Q: The target is a cytotoxin from unclassified Candidatus Omnitrophota: MKNKKVVLSKTYEKAFARLPKEIREAAYEKIAFFLKDPSHPSLRVKKIKGTSYVWEMSVTMNYRITLQIGEDEVILRTTGTHDILRTR

The starting antibody Fv, numbered sequentially along each chain, is: VH: QVQLQESGPGLVAPSQSLSITCTVSGFSLTSKIINWVRQPPGKGLEWLGMILTSGDTFYNSALKSRLSISKDNSKSQVFLKMNSLHTDDTARYYCARNLFGFLDYWGQGTTVTVSS VL: DIVLTQSPASLSASVGETVTITCRASGNISIMLAWYQQKQGKSPQLLVYYVDNLADGVPSRFSGSGSGTQYSLKINSLQPDDFGSYYCQHNVNFQFTFGGGTKLEIK

A: All structures and outcomes here come from computation, not from experiment.

Q: Do heavy L52N and S54E strengthen binding to the target?

A: No, predicted binding gets much weaker, and no reliable pose emerges. Heavy Leu52 and Ser54, in CDR-H2, originally graze the target's Glu29. A new glutamate may be repelled there, though losing the leucine could also matter.

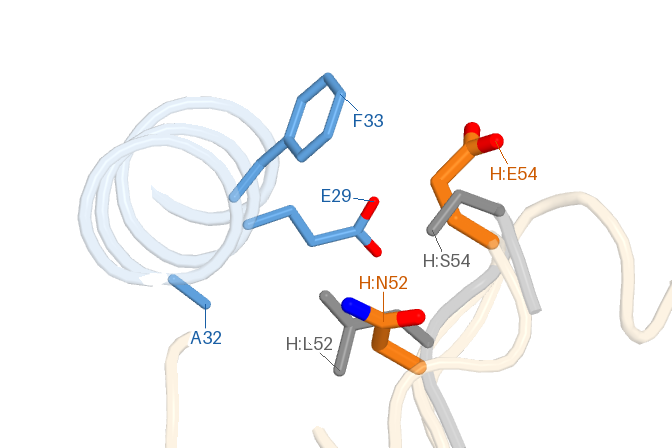
Heavy L52N and S54E near target Glu29, Ala32 and Phe33, with old side chains gray, new ones orange and target residues blue. In every panel, a dashed line is a polar contact in that particular model; the text goes by what most predictions agree on, which may be fewer bonds.

Q: What is the net effect of heavy N98G with light I31L?

A: No net effect is predicted, so the working design stays. In CDR-L1, leucine keeps isoleucine's contact with target Glu13 but loses Leu8, which light Ser30 picks up. Heavy position 98, in CDR-H3, merely shifts its faint contact from target Tyr28 to Glu25.

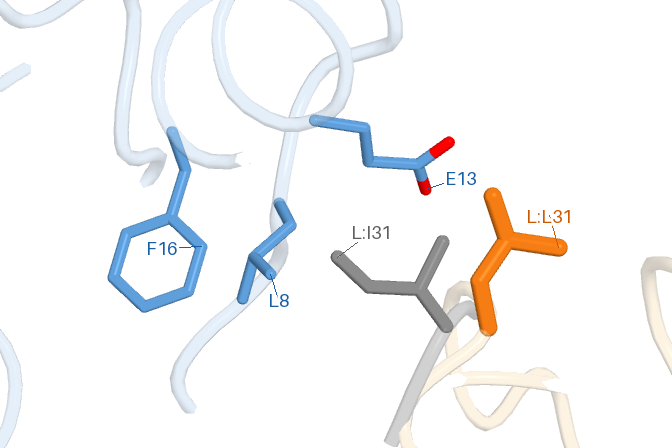
Light I31L beside target Leu8, Glu13 and Phe16.

Q: Would the mutant with heavy F58Y and light N91D bind less well than the working design?

A: Yes, far less well in the prediction, with no trustworthy pose. Heavy Phe58 lies against target Ala32 and Lys36, while light Asn91, in CDR-L3, has no stable target contact. Either the added hydroxyl or the new charge could be responsible.

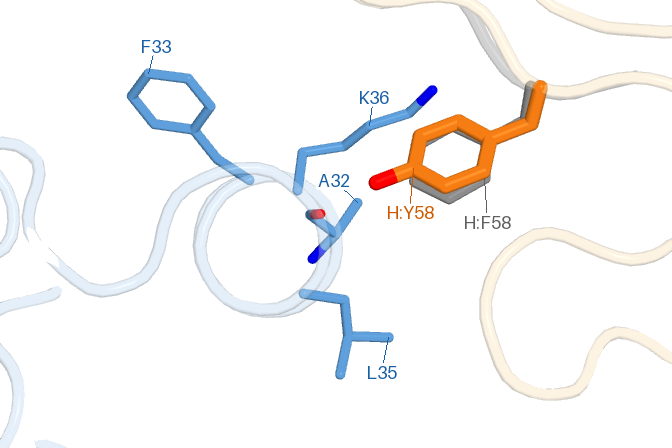
Heavy F58Y, overlaid on the earlier pose, near target Ala32, Phe33, Leu35 and Lys36.

Q: Are heavy F100H and light N93G likely to hurt the interaction?

A: Yes, they likely hurt it. Heavy Phe100 rests on target Arg24 and Glu25, whereas histidine shifts to Glu25 and Tyr28. Light Asn93 touches target Lys5 and hydrogen-bonds to the backbone of Val6. Glycine does neither, plausibly loosening the hold on that strand.

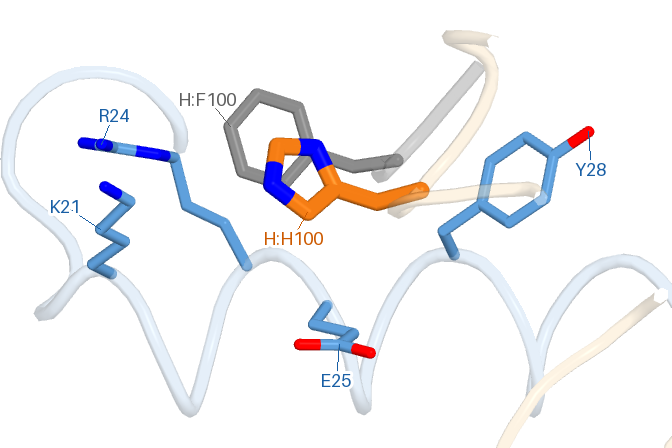
Heavy F100H among target Lys21, Arg24, Glu25 and Tyr28.

Q: Do heavy I33L and light N91A strengthen binding?

A: No, modelled binding gets weaker. Heavy Ile33, in CDR-H1, covers target Tyr28 and Glu29, but leucine reaches only Tyr28, so the branching of the side chain may matter. Light position 91 has no lasting target contact either way, although it could influence its loop's shape.

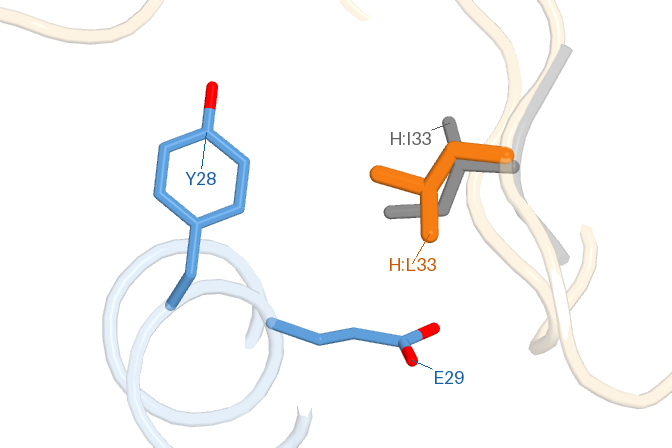
Heavy I33L beside target Tyr28 and Glu29.

Q: What is the net effect of heavy K32N with light Y50F?

A: A large predicted loss, leaving no dependable pose. Heavy Lys32 forms a salt bridge with target Glu25, which neutral asparagine cannot reproduce. Light Tyr50, lying against target Phe16, loses its hydroxyl at the same time, so the salt bridge is only one candidate explanation.

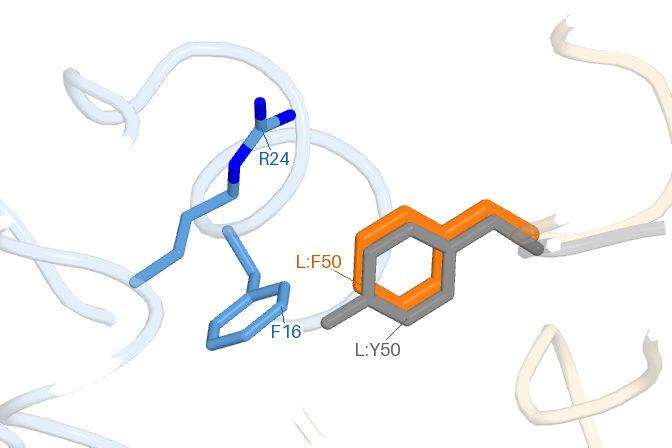
Light Y50F near target Phe16 and Arg24.

Q: Would the mutant with heavy F100N and light N91Y bind less well?

A: Yes, it is expected to bind much less well. Heavy Asn100 still meets target Arg24 and Glu25, even adding a hydrogen bond to the Glu25 backbone, and light Tyr91 reaches target Tyr28. These contacts don't explain the drop, though a small amide may be a poor substitute for a broad hydrophobic ring.

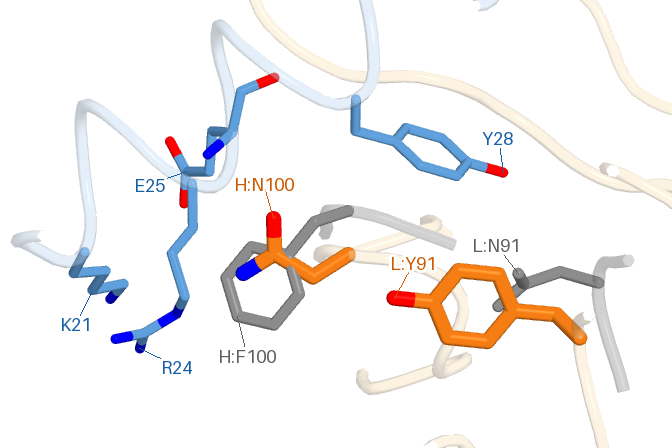
Heavy F100N and light N91Y with target Lys21, Arg24, Glu25 and Tyr28.

Q: Are heavy N98Y and light N93R likely to hurt the interaction?

A: Yes, probably severely, and the complex cannot be placed with confidence. Tyrosine may crowd the spot where heavy Asn98 just brushes target Tyr28. Arginine replaces light Asn93, the partner of the target's Val6 backbone, and brings positive charge toward target Lys5.

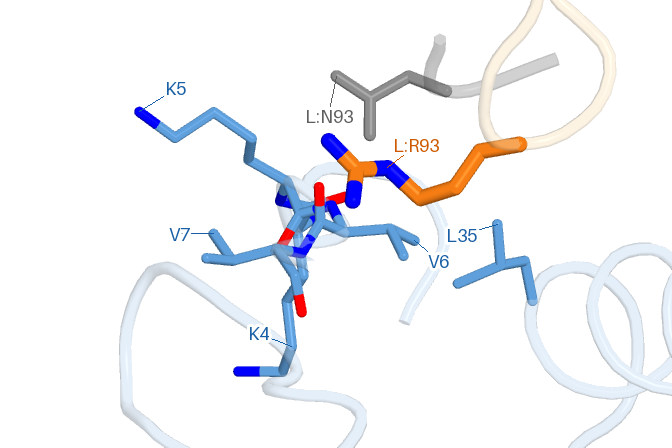
Light N93R, overlaid on the earlier pose, near target Lys4, Lys5, Val6, Val7 and Leu35.

Q: Do heavy L52R and light F94L strengthen binding?

A: No, predicted binding falls sharply, with no convincing pose. Light Phe94 sits against a largely hydrophobic patch of target Tyr28, Ile31, Ala32 and Leu35, which leucine may fill poorly. Arginine at heavy 52 could also be too bulky beside target Ala32.

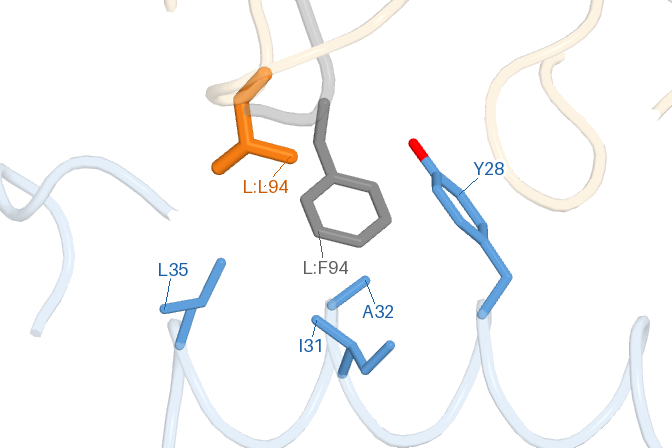
Light F94L against target Tyr28, Ile31, Ala32 and Leu35.

Q: What is the net effect of light I31R with light F96L?

A: A net gain in predicted binding, so this becomes the working design. Light Arg31 only skims target Glu13, where isoleucine lay against both Glu13 and Leu8, though its charge may suit the glutamate. Light position 96 stays in faint contact with target Tyr28. The benefit may be indirect, since heavy Leu52 now meets target Ala32, heavy Phe100 meets Phe16, and light Ser30 meets Leu8.

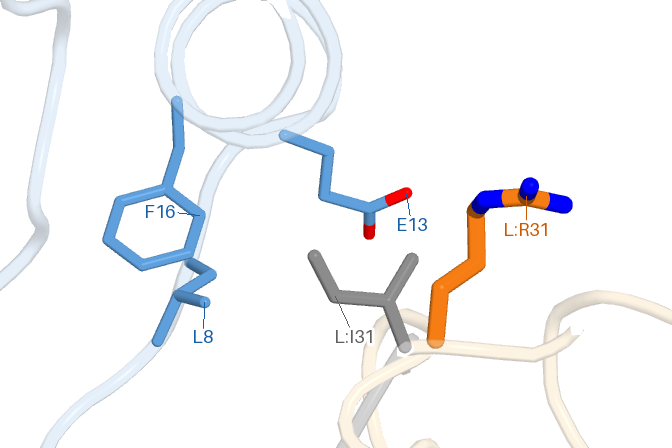
Light I31R beside target Leu8, Glu13 and Phe16.

Q: Would the mutant with heavy F100L and G101A bind less well than this working design?

A: Yes, far less well by prediction. Heavy Phe100 now spans target Phe16, Arg24, Glu25 and Tyr28, while leucine keeps only Arg24 and Glu25. Heavy Ala101 presses on Tyr28, which glycine hardly touches, and may displace the loop. Light Tyr50 also loses a hydrogen bond to the target's Glu13 backbone.

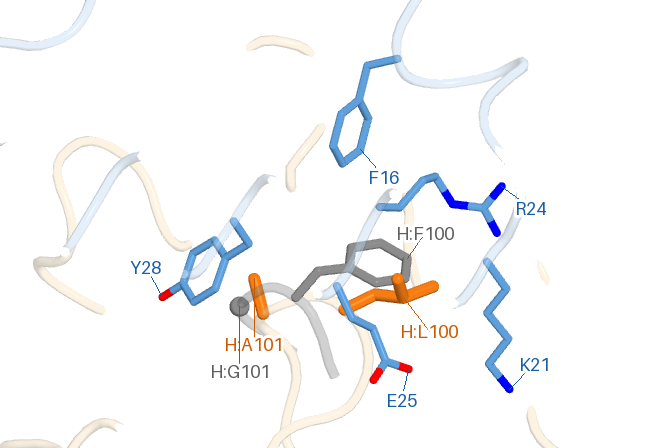
Heavy F100L and G101A with target Phe16, Lys21, Arg24, Glu25 and Tyr28.

Q: Are heavy D56Y and N98D likely to hurt the interaction?

A: No, they should help, and both are carried forward. Heavy Asp56 scarcely reaches target Phe33 and Lys36. Tyrosine lies against both and against Asp37, to which it also hydrogen-bonds. Trading an acid near Asp37 for a ring with a hydrogen-bond donor is the likelier source of the gain, as heavy Asp98 only grazes target Glu25 and Tyr28.

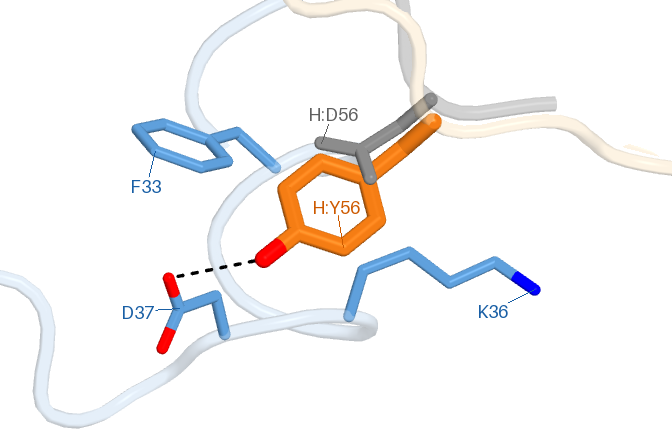
Heavy D56Y beside target Phe33, Lys36 and Asp37.

Q: Do heavy I33F and light Y49W strengthen binding?

A: No, computed binding gets much weaker. Heavy Phe33 adds target Ala32 to isoleucine's contacts, and light framework position 49 moves from brushing target Lys21 to resting on Arg24. However, heavy Thr53 loses all its contacts with target Glu29, hydrogen bonds included. The larger rings may push that anchor out of reach.

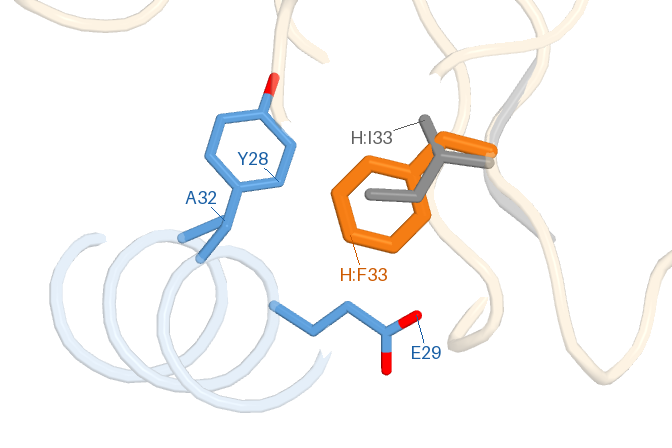
Heavy I33F against target Tyr28, Glu29 and Ala32.

Q: What is the net effect of light F94W with light L96N?

A: A net loss in predicted binding. Tryptophan keeps phenylalanine's contacts, reaches target Val6 and hydrogen-bonds to Tyr28, while light Asn96 is as marginal to Tyr28 as leucine is. The contacts don't account for the loss. A strained ring or a poorly accommodated polar group might.

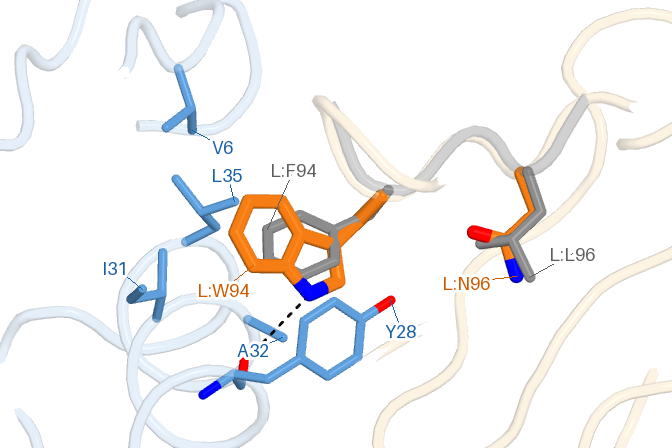
Light F94W and L96N with target Val6, Tyr28, Ile31, Ala32 and Leu35.

Q: Would the mutant with light N93V and L96F bind less well?

A: Yes, much less well in the model. Light Val93 touches target Val6 but gives up asparagine's hydrogen bond to that backbone and its contact with Lys5. Restoring light Phe96 leaves only a faint contact with target Tyr28, yet undoes part of an earlier favorable pair. Heavy Leu99 also leaves target Lys21 and Glu25.

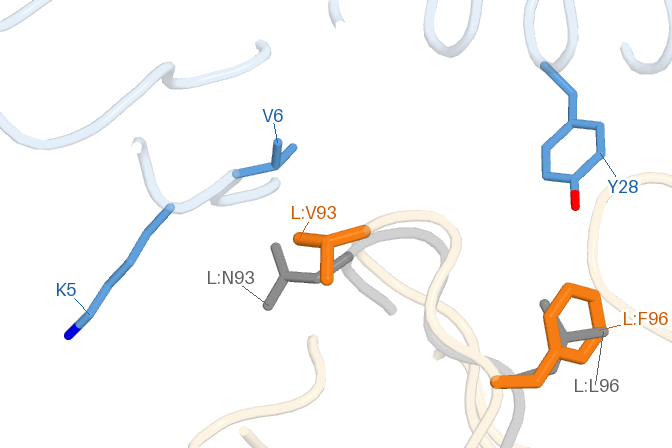
Light N93V and L96F with target Lys5, Val6 and Tyr28.

Q: Are heavy F58Y and light N53E likely to hurt the interaction?

A: No, they should help, and both join the working design. Heavy Tyr58 keeps phenylalanine's contacts with target Ala32 and Lys36 and adds a hydrogen bond to the Ala32 backbone. In CDR-L2, light Glu53 forms a salt bridge with target Arg24, where asparagine has no stable contact. Either may contribute. The earlier loss with F58Y may therefore reflect light N91D or the different background.

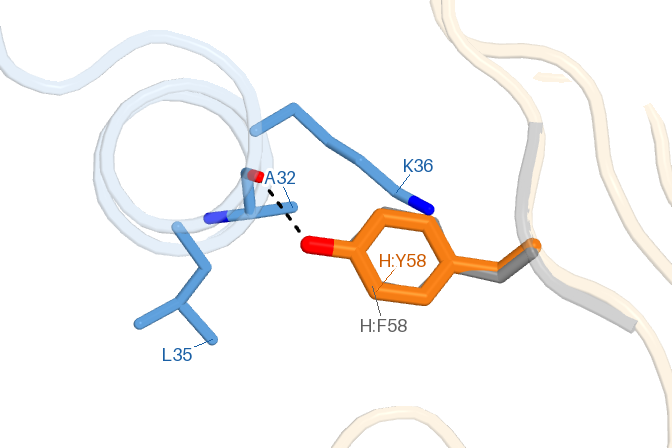
Heavy F58Y beside target Ala32, Leu35 and Lys36.

Q: Do heavy F100M and light S30A strengthen binding?

A: No, predicted binding stays about the same, and neither is kept. Heavy Met100 retains target Phe16, Arg24 and Glu25 but loses Tyr28, suggesting that a long, flexible hydrophobic chain can largely replace the ring. Light Ala30 touches target Leu8 and Glu13 just as serine does.

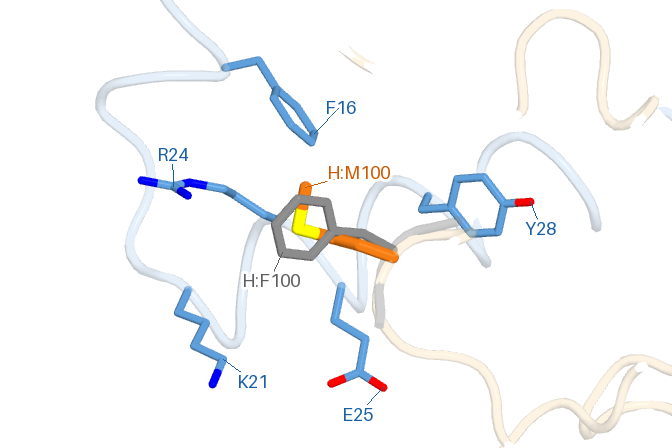
Heavy F100M among target Phe16, Lys21, Arg24, Glu25 and Tyr28.

Q: Which design is best overall?

A: The one carrying heavy D56Y, F58Y and N98D with light I31R, N53E and F96L. It is predicted to bind far better than the start, with a confidently modelled interface: VH: QVQLQESGPGLVAPSQSLSITCTVSGFSLTSKIINWVRQPPGKGLEWLGMILTSGYTYYNSALKSRLSISKDNSKSQVFLKMNSLHTDDTARYYCARDLFGFLDYWGQGTTVTVSS VL: DIVLTQSPASLSASVGETVTITCRASGNISRMLAWYQQKQGKSPQLLVYYVDELADGVPSRFSGSGSGTQYSLKINSLQPDDFGSYYCQHNVNFQLTFGGGTKLEIK

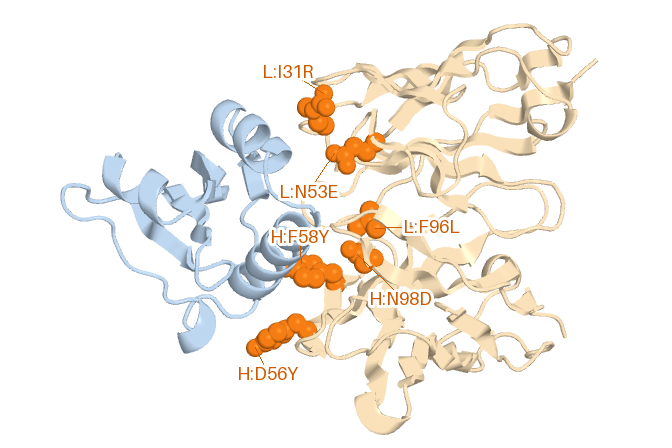
The final complex, with the target pale blue, the binder pale orange and side chains that differ from the start as orange spheres.

Q: What does this target want from a binder?

A: The predictions favor hydrophobic cover for its helical surface, edged with matched polar groups. That means phenylalanine at light 94 against target Tyr28, Ile31, Ala32 and Leu35, phenylalanine or perhaps methionine at heavy 100 by target Phe16 and Arg24, and isoleucine at heavy 33. Tyrosines at heavy 56 and 58 supply both packing and hydrogen bonds along target Ala32 to Asp37.

The favored polar pairs are heavy Lys32 with target Glu25, light Glu53 with target Arg24, heavy Thr53 with target Glu29, and light Asn93 with the target's Val6 backbone. Light Tyr50 combines a contact on target Phe16 with a hydrogen bond to the Glu13 backbone.

Because the mutations come in pairs, individual blame is uncertain. Still, the predictions argue against replacing light Asn93 or heavy Leu52, putting polar residues at heavy 100, and adding bulk at heavy 33 or 98. Extra contacts alone do not assure better predicted binding, especially when an existing anchor is lost.